# Tuning a nanobody against a glycerol dehydratase reactivase subunit

The target is a *Vibrio* protein from the small (beta) subunit family of glycerol dehydratase reactivases.

Target sequence: MINASENSPCIYLWHTTATLLDRWLPVLHGIEEEGIPVKTSHRANYELNANASEAARLSALGVGIACDETTVVLQQKNLDQNHPLFRITNSETTSYKELKVLGHNAARLVKGLPFK

Starting nanobody: QVQLVESGGGLVQAGGSLRLSCAASGRTSSILAIGWFRQAPGKEREIVGAIFWKIRMTYYADSVRGRVTISRDYAQNTVYLQMNSLKPEDTAVYYCAALESSGTVNPLNISSYSYWGQGTQVTVSS

Structure prediction before any mutation:
Amino acid sequence: MINASENSPCIYLWHTTATLLDRWLPVLHGIEEEGIPVKTSHRANYELNANASEAARLSALGVGIACDETTVVLQQKNLDQNHPLFRITNSETTSYKELKVLGHNAARLVKGLPFK
Amino acid sequence: QVQLVESGGGLVQAGGSLRLSCAASGRTSSILAIGWFRQAPGKEREIVGAIFWKIRMTYYADSVRGRVTISRDYAQNTVYLQMNSLKPEDTAVYYCAALESSGTVNPLNISSYSYWGQGTQVTVSS
């Protein structure tokens, strides 16, 4: 049925910067490798924990991600916005692999699989 | 603050099993995750796995995946590490640690953990 693909549930990733910064692309790569769709959007709201929680509540998959220039937050819709599942700040030492693993784990949260 | 006490370590034959316990006390309402770590002689402390406090999710390092299970007794604020099919390479001091909400929250990263137990020795003989 073709309607499912047009309205397929997806993880939401919201970025406060005008465009999604290249430093966050590994997160998308990790989600896509798990076979879960992700949709990115610009949102100017400054509160990342709140953004991640709202993105999670609006996502039909119940998973939301919010990022700014330096920080990315991963959240599940049923959790308190003050208690994010992951909040990774910076940085010069954060590797491609660490961010890609975050993407994998966003998708694994959807699937109910142990984190990677 | 949070206090953590490990127990259950000891000597076990290769192929055997052992269950470690981590009893948490104090301000446990602020815990976001409990991690198990180990440090073998001459090596750096490394993550074994973690259990998330607010959801039913776990993480296991590749070196132990399929051989360990982390579980929690909510009534007793105790976390268990069940280890099966033990190998001599599993010989180490095992620590539990707690992560509270404070800046970076990454239960997969040792640097996010603020409170640590004193450790319990596990020795796997060939």

The site spans the target's strand from Leu85 to Thr89, the loop before it, a helical face running from Glu98 to Leu109, and the C-terminal tail around Phe115. Residues are numbered sequentially along each chain, not by an antibody scheme. All structures and binding outcomes here are computed, not measured.

## 1. Tyr59→Phe/Leu108→Phe

The binder's Tyr59, in CDR2, rests against the target's Phe115 and Lys116, while Leu108, in CDR3, meets Phe86. This variant is predicted to perform far worse than the starting design.

The model cannot place it reliably. The missing hydroxyl or the bulkier side chain at 108 could be responsible.

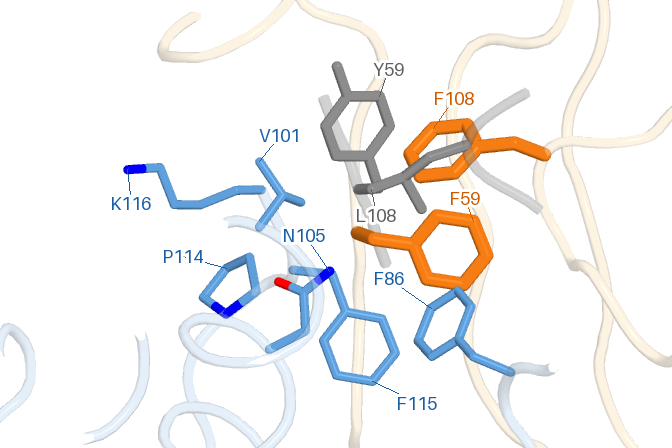
Tyr59→Phe/Leu108→Phe near the target's Phe86, Phe115 and Lys116, with old side chains gray, new ones orange and target residues blue. Each close-up shows one of several predicted models, with close polar atoms joined by dashes; only those that persist from model to model count as bonds in the text.

## 2. Leu32→Ile/Asn106→Glu

Leu32, in CDR1, touches the target's His83, and Asn106, in CDR3, lies against Phe86 and Ile88. With these substitutions, predicted binding is greatly diminished.

No dependable complex emerges. A charge beside two hydrophobic residues may be costly, though Ile32 could also contribute.

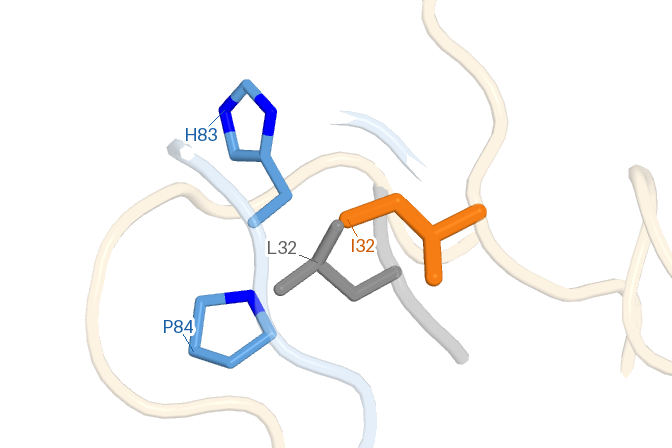
Leu32→Ile beside the target's His83 and Pro84.

## 3. Met57→Tyr/Leu108→Glu

Met57, in CDR2, contacts the target's Leu109 and Phe115, and the binder's Leu108 contacts Phe86. The variant is expected to bind far less tightly.

Its placement is uncertain. Glutamate is plausibly a poor partner for Phe86, and tyrosine may not fit where flexible methionine does.

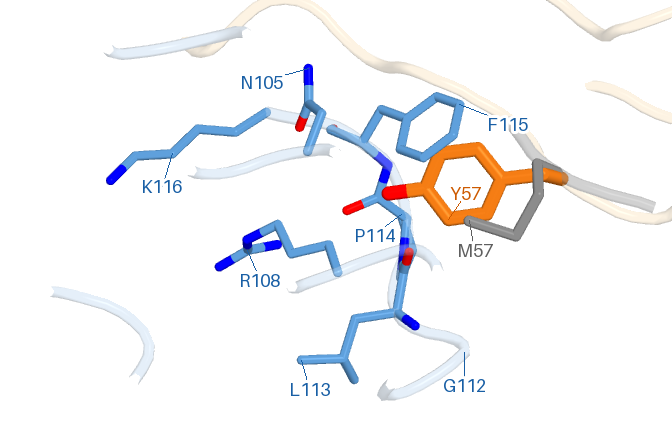
Met57→Tyr, laid onto the earlier design's pose, near the target's Arg108, Leu113 and Phe115.

## 4. Ile55→Met/Val105→Asn

Ile55, in CDR2, sits against the target's Leu79 and Leu85. Val105, in CDR3, touches Phe86 and Arg87 and forms a backbone-to-backbone hydrogen bond with Arg87. The prediction puts this variant below the starting design.

Met55 trades the target's Leu79 for Leu109, while the binder's Asn105 keeps valine's contacts and adds a hydrogen bond to the Pro84 backbone. These contacts do not readily explain the decline.

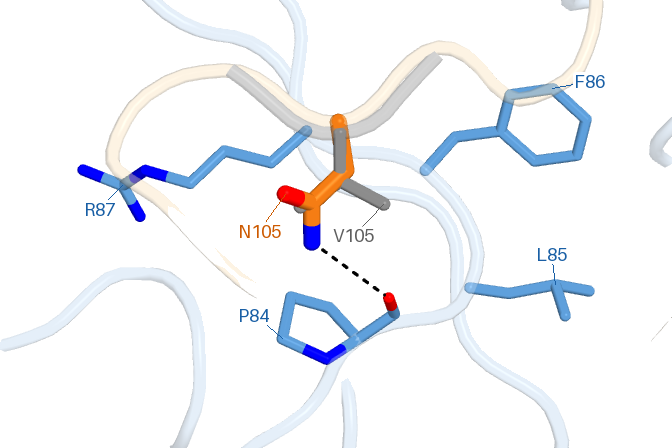
Val105→Asn beside the target's Pro84, Phe86 and Arg87.

## 5. Val105→Pro/Asn109→Ser

Val105 pairs with the backbone of the target's Arg87, whereas Asn109, also in CDR3, only grazes Glu98. Computed binding is much diminished.

The model settles on no clear arrangement. Proline lacks a backbone NH and may disrupt the pairing, although Ser109 is not tested alone.

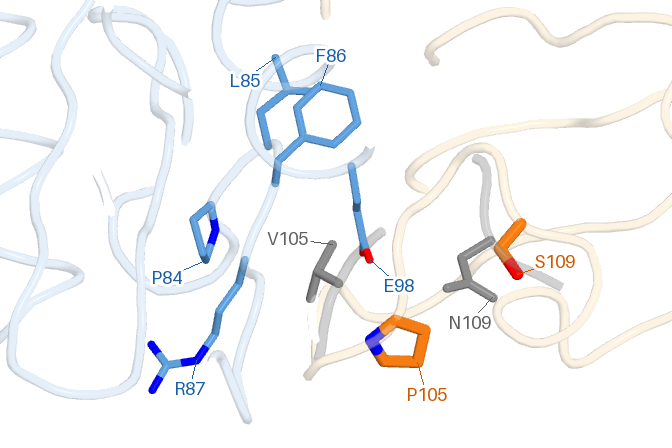
Val105→Pro/Asn109→Ser with the target's Phe86, Arg87 and Glu98.

## 6. Leu32→Asn/Met57→Gln

Leu32 leans on the target's His83, and Met57 on Leu109 and Phe115. With both replaced, the binder is predicted to bind more tightly, and this becomes the best design so far.

Asn32 hydrogen-bonds to the Pro84 backbone. Gln57 stays against Phe115 and bonds to the backbone of Leu113 and Phe115, while the binder's Ser101 now touches His83. Both amides probably suit these loops by satisfying exposed backbone groups, but their contributions cannot be separated.

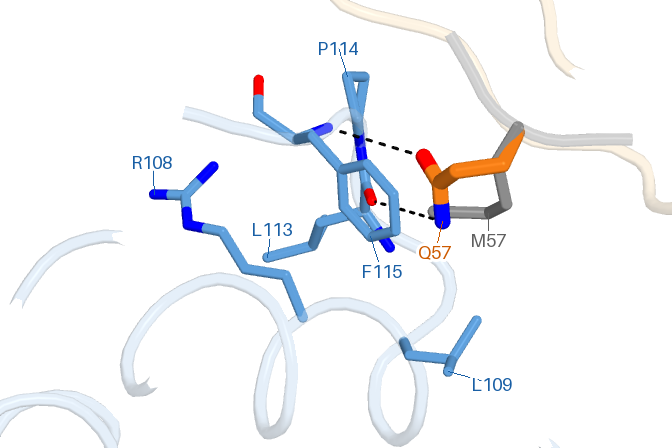
Met57→Gln beside the target's Leu109, Leu113 and Phe115.

## 7. Gln57→His/Val105→Asn

Gln57 bonds to the target's tail, and Val105 lies along Phe86 and Arg87. In the model, this variant performs worse than the best design so far.

His57 keeps the hydrogen bond to Leu113 but loses the one to Phe115. The binder's Asn105 bonds to Pro84, yet both it and Leu108 lose touch with Phe86. Weaker tail anchoring or poorer coverage of that ring may explain the drop.

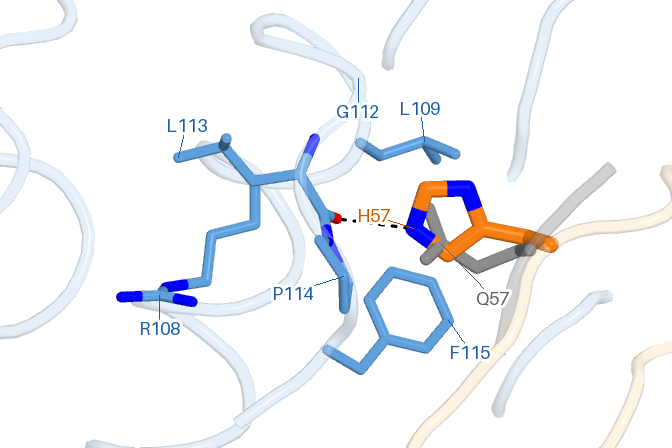
Gln57→His near the target's Leu109, Gly112, Leu113 and Phe115.

## 8. Thr58→Glu/Val105→Ile

Thr58, in CDR2, pairs backbone to backbone with the target's Phe115, as Val105 does with Arg87. Predicted binding is essentially unaffected, and neither substitution is kept.

Both pairings survive, as main-chain bonds often do when side chains change. Ile105 also reaches Pro84, but Gln57 loses its bond to Phe115, perhaps offsetting any gain.

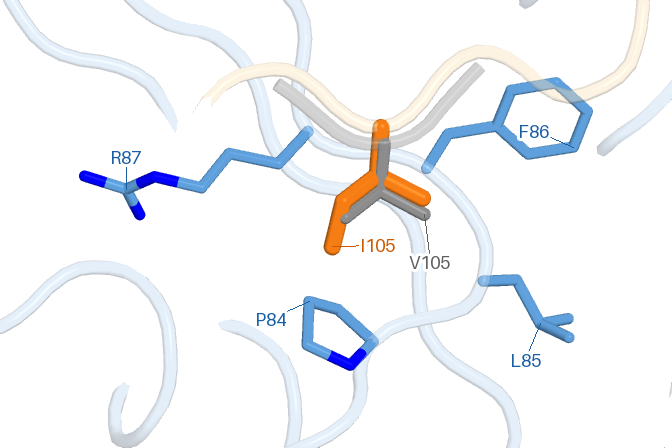
Val105→Ile beside the target's Pro84, Phe86 and Arg87.

## 9. Asn32→Gly/Leu108→Asp

Asn32 bonds to the target's Pro84, and Leu108 rests on Phe86. The variant is expected to bind much less tightly than the best design so far.

Neither new residue holds a lasting contact, and the binder's Phe52 also leaves Phe86. Glycine has no side chain to offer, and aspartate is poorly suited to an aromatic face, so both may contribute.

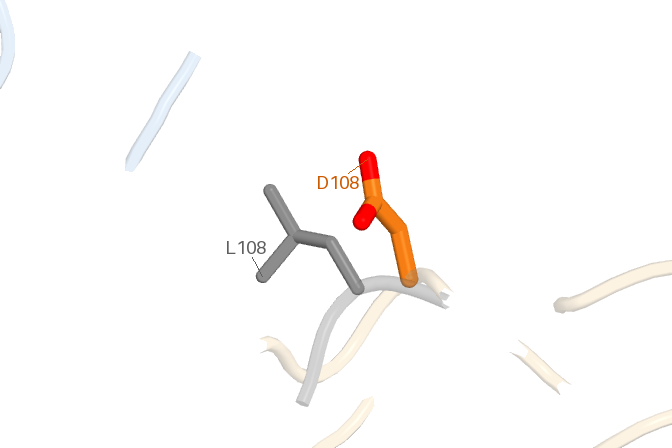
Leu108→Asp, with the old binder laid onto the new pose and no target residue close enough to draw.

## 10. Gln57→Leu/Asn109→Tyr

Gln57 hydrogen-bonds to the target's Leu113 and Phe115, while Asn109 sits at the fringe of Glu98. This variant's predicted performance is far below the best design so far.

No trustworthy pose results. Leucine cannot make glutamine's side-chain bonds, but the similarly nonpolar methionine allowed a defined complex, so leucine's shape or the bulky Tyr109 may also matter.

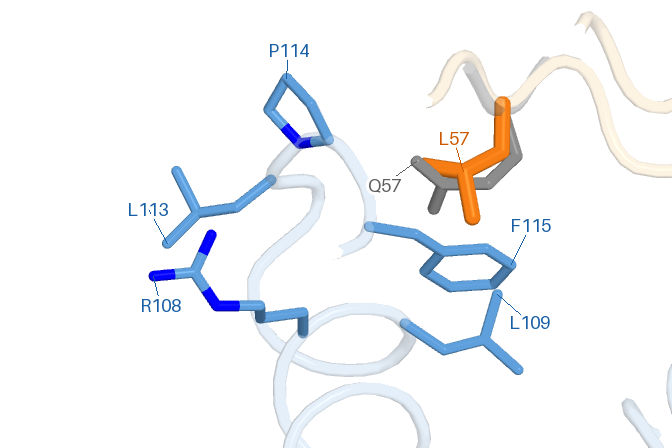
Gln57→Leu, laid onto the earlier design's pose, near the target's Leu109, Leu113 and Phe115.

## 11. Thr104→Val/Val105→Tyr

In CDR3, Thr104 just brushes the target's Arg87, and Val105 contacts Phe86 and Arg87. Modelled binding is enhanced, and both substitutions are carried forward.

Val104 now rests against Arg87. Tyr105 preserves valine's contacts, extends over Pro84 and hydrogen-bonds to its backbone. Asparagine made that bond too without improving its variants, so the benefit may lie in combining it with a broad ring, or in Val104.

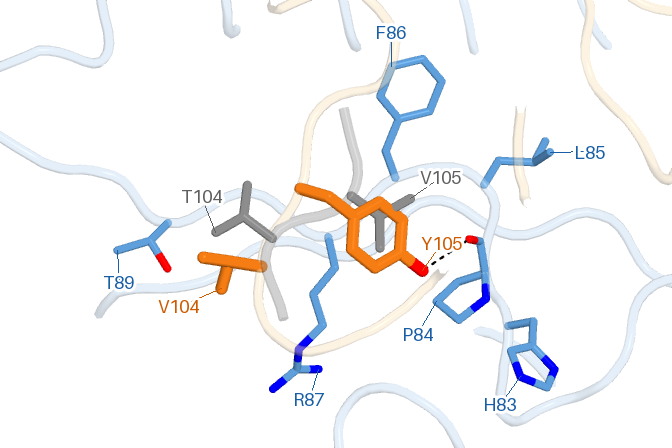
Thr104→Val/Val105→Tyr along the target's Pro84, Phe86 and Arg87.

## 12. Phe52→Ser/Pro107→Leu

Phe52, in CDR2, bridges the target's Leu85, Phe86 and Phe115, and Pro107, in CDR3, meets Phe86. The binder is predicted to bind far less tightly with this pair.

Ser52 makes no stable contact, Leu107 moves to Phe115, and Asn32 and Gln57 lose hydrogen bonds. Removing a central ring and a loop-stiffening proline probably unsettles the whole interface.

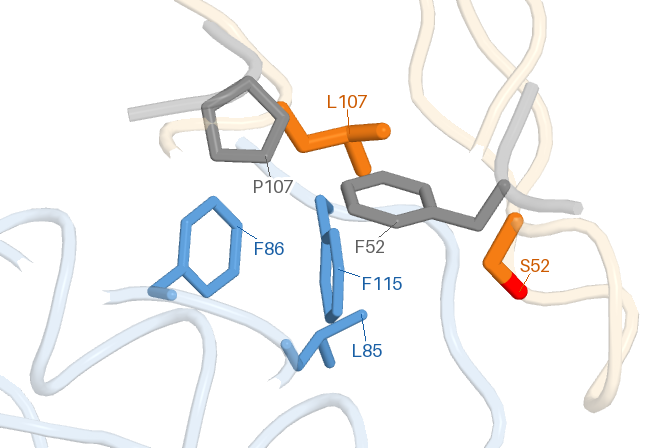
Phe52→Ser/Pro107→Leu near the target's Leu85, Phe86 and Phe115.

## 13. Phe52→Trp/Tyr105→Lys

Phe52 occupies the target's hydrophobic patch, and Tyr105 covers Pro84, Phe86 and Arg87. The variant performs far worse than the best design so far in the prediction.

Its position cannot be pinned down. Tryptophan may be too large, and lysine both removes a ring and brings positive charge near Arg87.

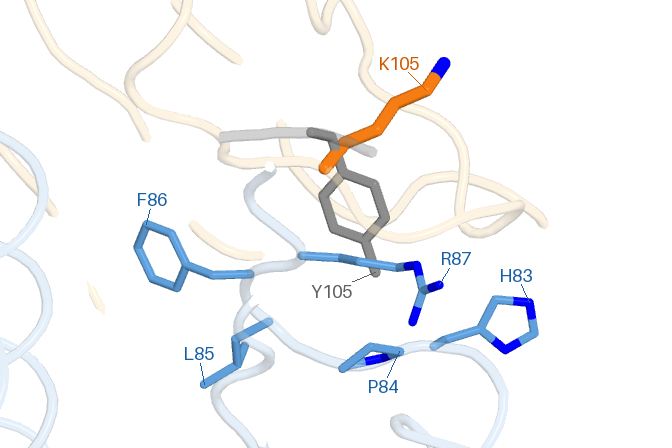
Tyr105→Lys, laid onto the earlier design's pose, beside the target's Pro84, Phe86 and Arg87.

## 14. Ser101→Pro/Asn109→Lys

Ser101, in CDR3, touches the target's His83, while Asn109 has no persistent partner. Predicted binding is enhanced, making this the best design so far.

Pro101 keeps the His83 contact, and Lys109 forms a salt bridge with Glu98. The charge pair and a stiffer CDR3 could each help, apparently outweighing the loss of Phe52's contact with Phe86 and Gly103's bond to Arg87.

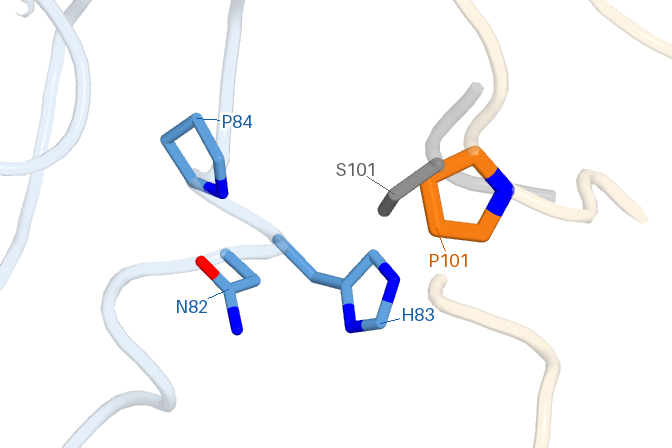
Ser101→Pro beside the target's Asn82, His83 and Pro84.

## 15. Gly103→Met/Tyr105→Phe

Gly103, in CDR3, hardly reaches the target's Arg87, and Tyr105 hydrogen-bonds to Pro84. This variant is expected to bind less tightly than the best design so far.

Phe105 keeps the ring contacts but loses the Pro84 bond. The Met103 backbone bonds to Arg87, while Val104 slips off it. The result suggests a role for tyrosine's hydroxyl, though Met103 may share the blame.

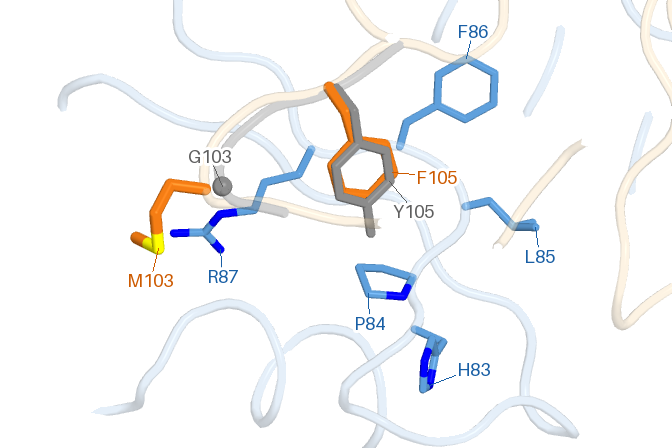
Gly103→Met/Tyr105→Phe along the target's Pro84, Phe86 and Arg87.

## 16. Tyr105→Phe/Leu108→Ala

Tyr105 and Leu108 both contact the target's Phe86, and Tyr105 also holds Pro84 and Arg87. Predicted performance falls far below the best design so far.

Phe105 now touches only Leu85, Ala108 loses contact, and the binder's Arg65 comes near the target's like-charged Arg108. Since Phe105 stays in place in the previous variant, shortening Leu108 is the likelier cause of this shift.

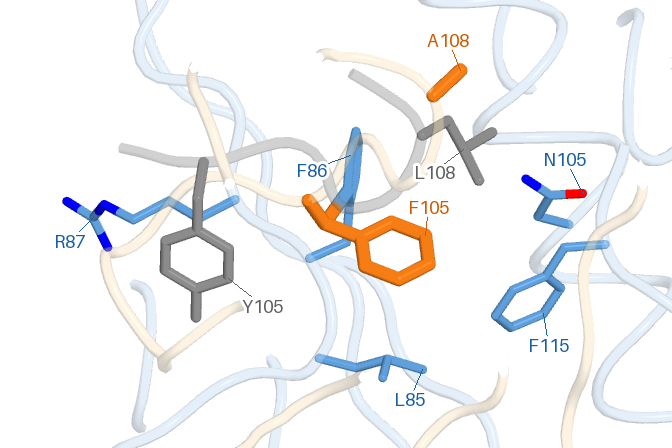
Tyr105→Phe/Leu108→Ala, with the old binder laid onto the new pose, near the target's Leu85, Phe86 and Arg87.

## 17. Tyr105→Leu/Pro107→Leu

Tyr105 pairs with the backbone of the target's Arg87, and Pro107 sits against Phe86. With these substitutions, computed binding is greatly diminished.

Leu105 pairs with Pro84 instead, Leu107 again moves to Phe115, and the binder's Leu108 leaves Phe86. CDR3 seems to slide out of register along the strand, which either substitution could promote.

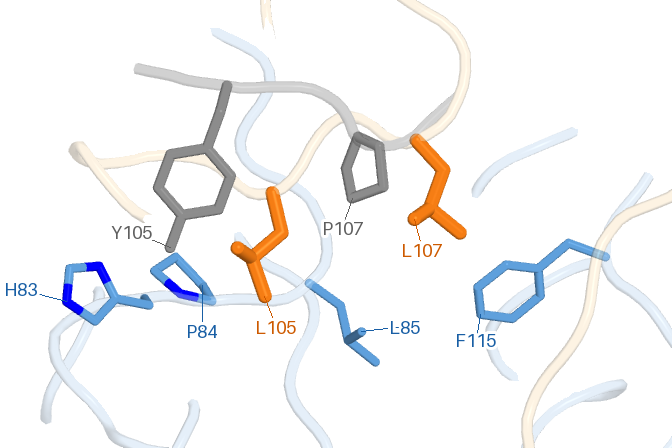
Tyr105→Leu/Pro107→Leu near the target's His83, Pro84, Leu85 and Phe115.

## The final design

The best design overall is variant 14, carrying Leu32→Asn/Met57→Gln/Ser101→Pro/Thr104→Val/Val105→Tyr/Asn109→Lys. Its interface is modelled confidently, and it is predicted to bind far better than the starting nanobody.

Final sequence: QVQLVESGGGLVQAGGSLRLSCAASGRTSSINAIGWFRQAPGKEREIVGAIFWKIRQTYYADSVRGRVTISRDYAQNTVYLQMNSLKPEDTAVYYCAALEPSGVYNPLKISSYSYWGQGTQVTVSS

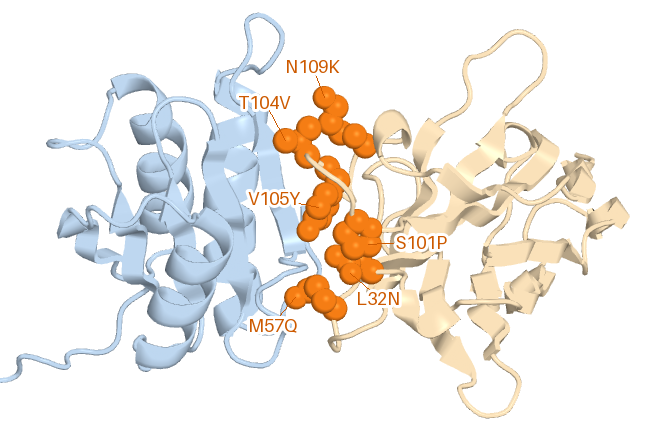
The whole final complex, with the target pale blue, the binder pale orange and side chains that differ from the start as orange spheres.

## What this target wants from a binder

The predictions favor a hydrophobic center, with the binder's Phe52 against the target's Leu85 and Phe115, Ile55 against Leu79 and Leu85, and Pro107 and Leu108 against Phe86. Backbone pairings flank it, joining binder position 58 to Phe115 and position 105 to Arg87.

Around that center, they favor side chains that hydrogen-bond to the target's loop backbone: Asn32 and Tyr105 at Pro84, and Gln57 at Phe115. Pro101 by His83, Val104 on Arg87 and Lys109 opposite Glu98 complete the interface.

They argue against acidic residues beside Phe86, resizing Phe52 or Leu108, replacing Pro107 with leucine, and giving up Tyr105. Because every variant changes a pair of residues, each single-position preference remains an inference.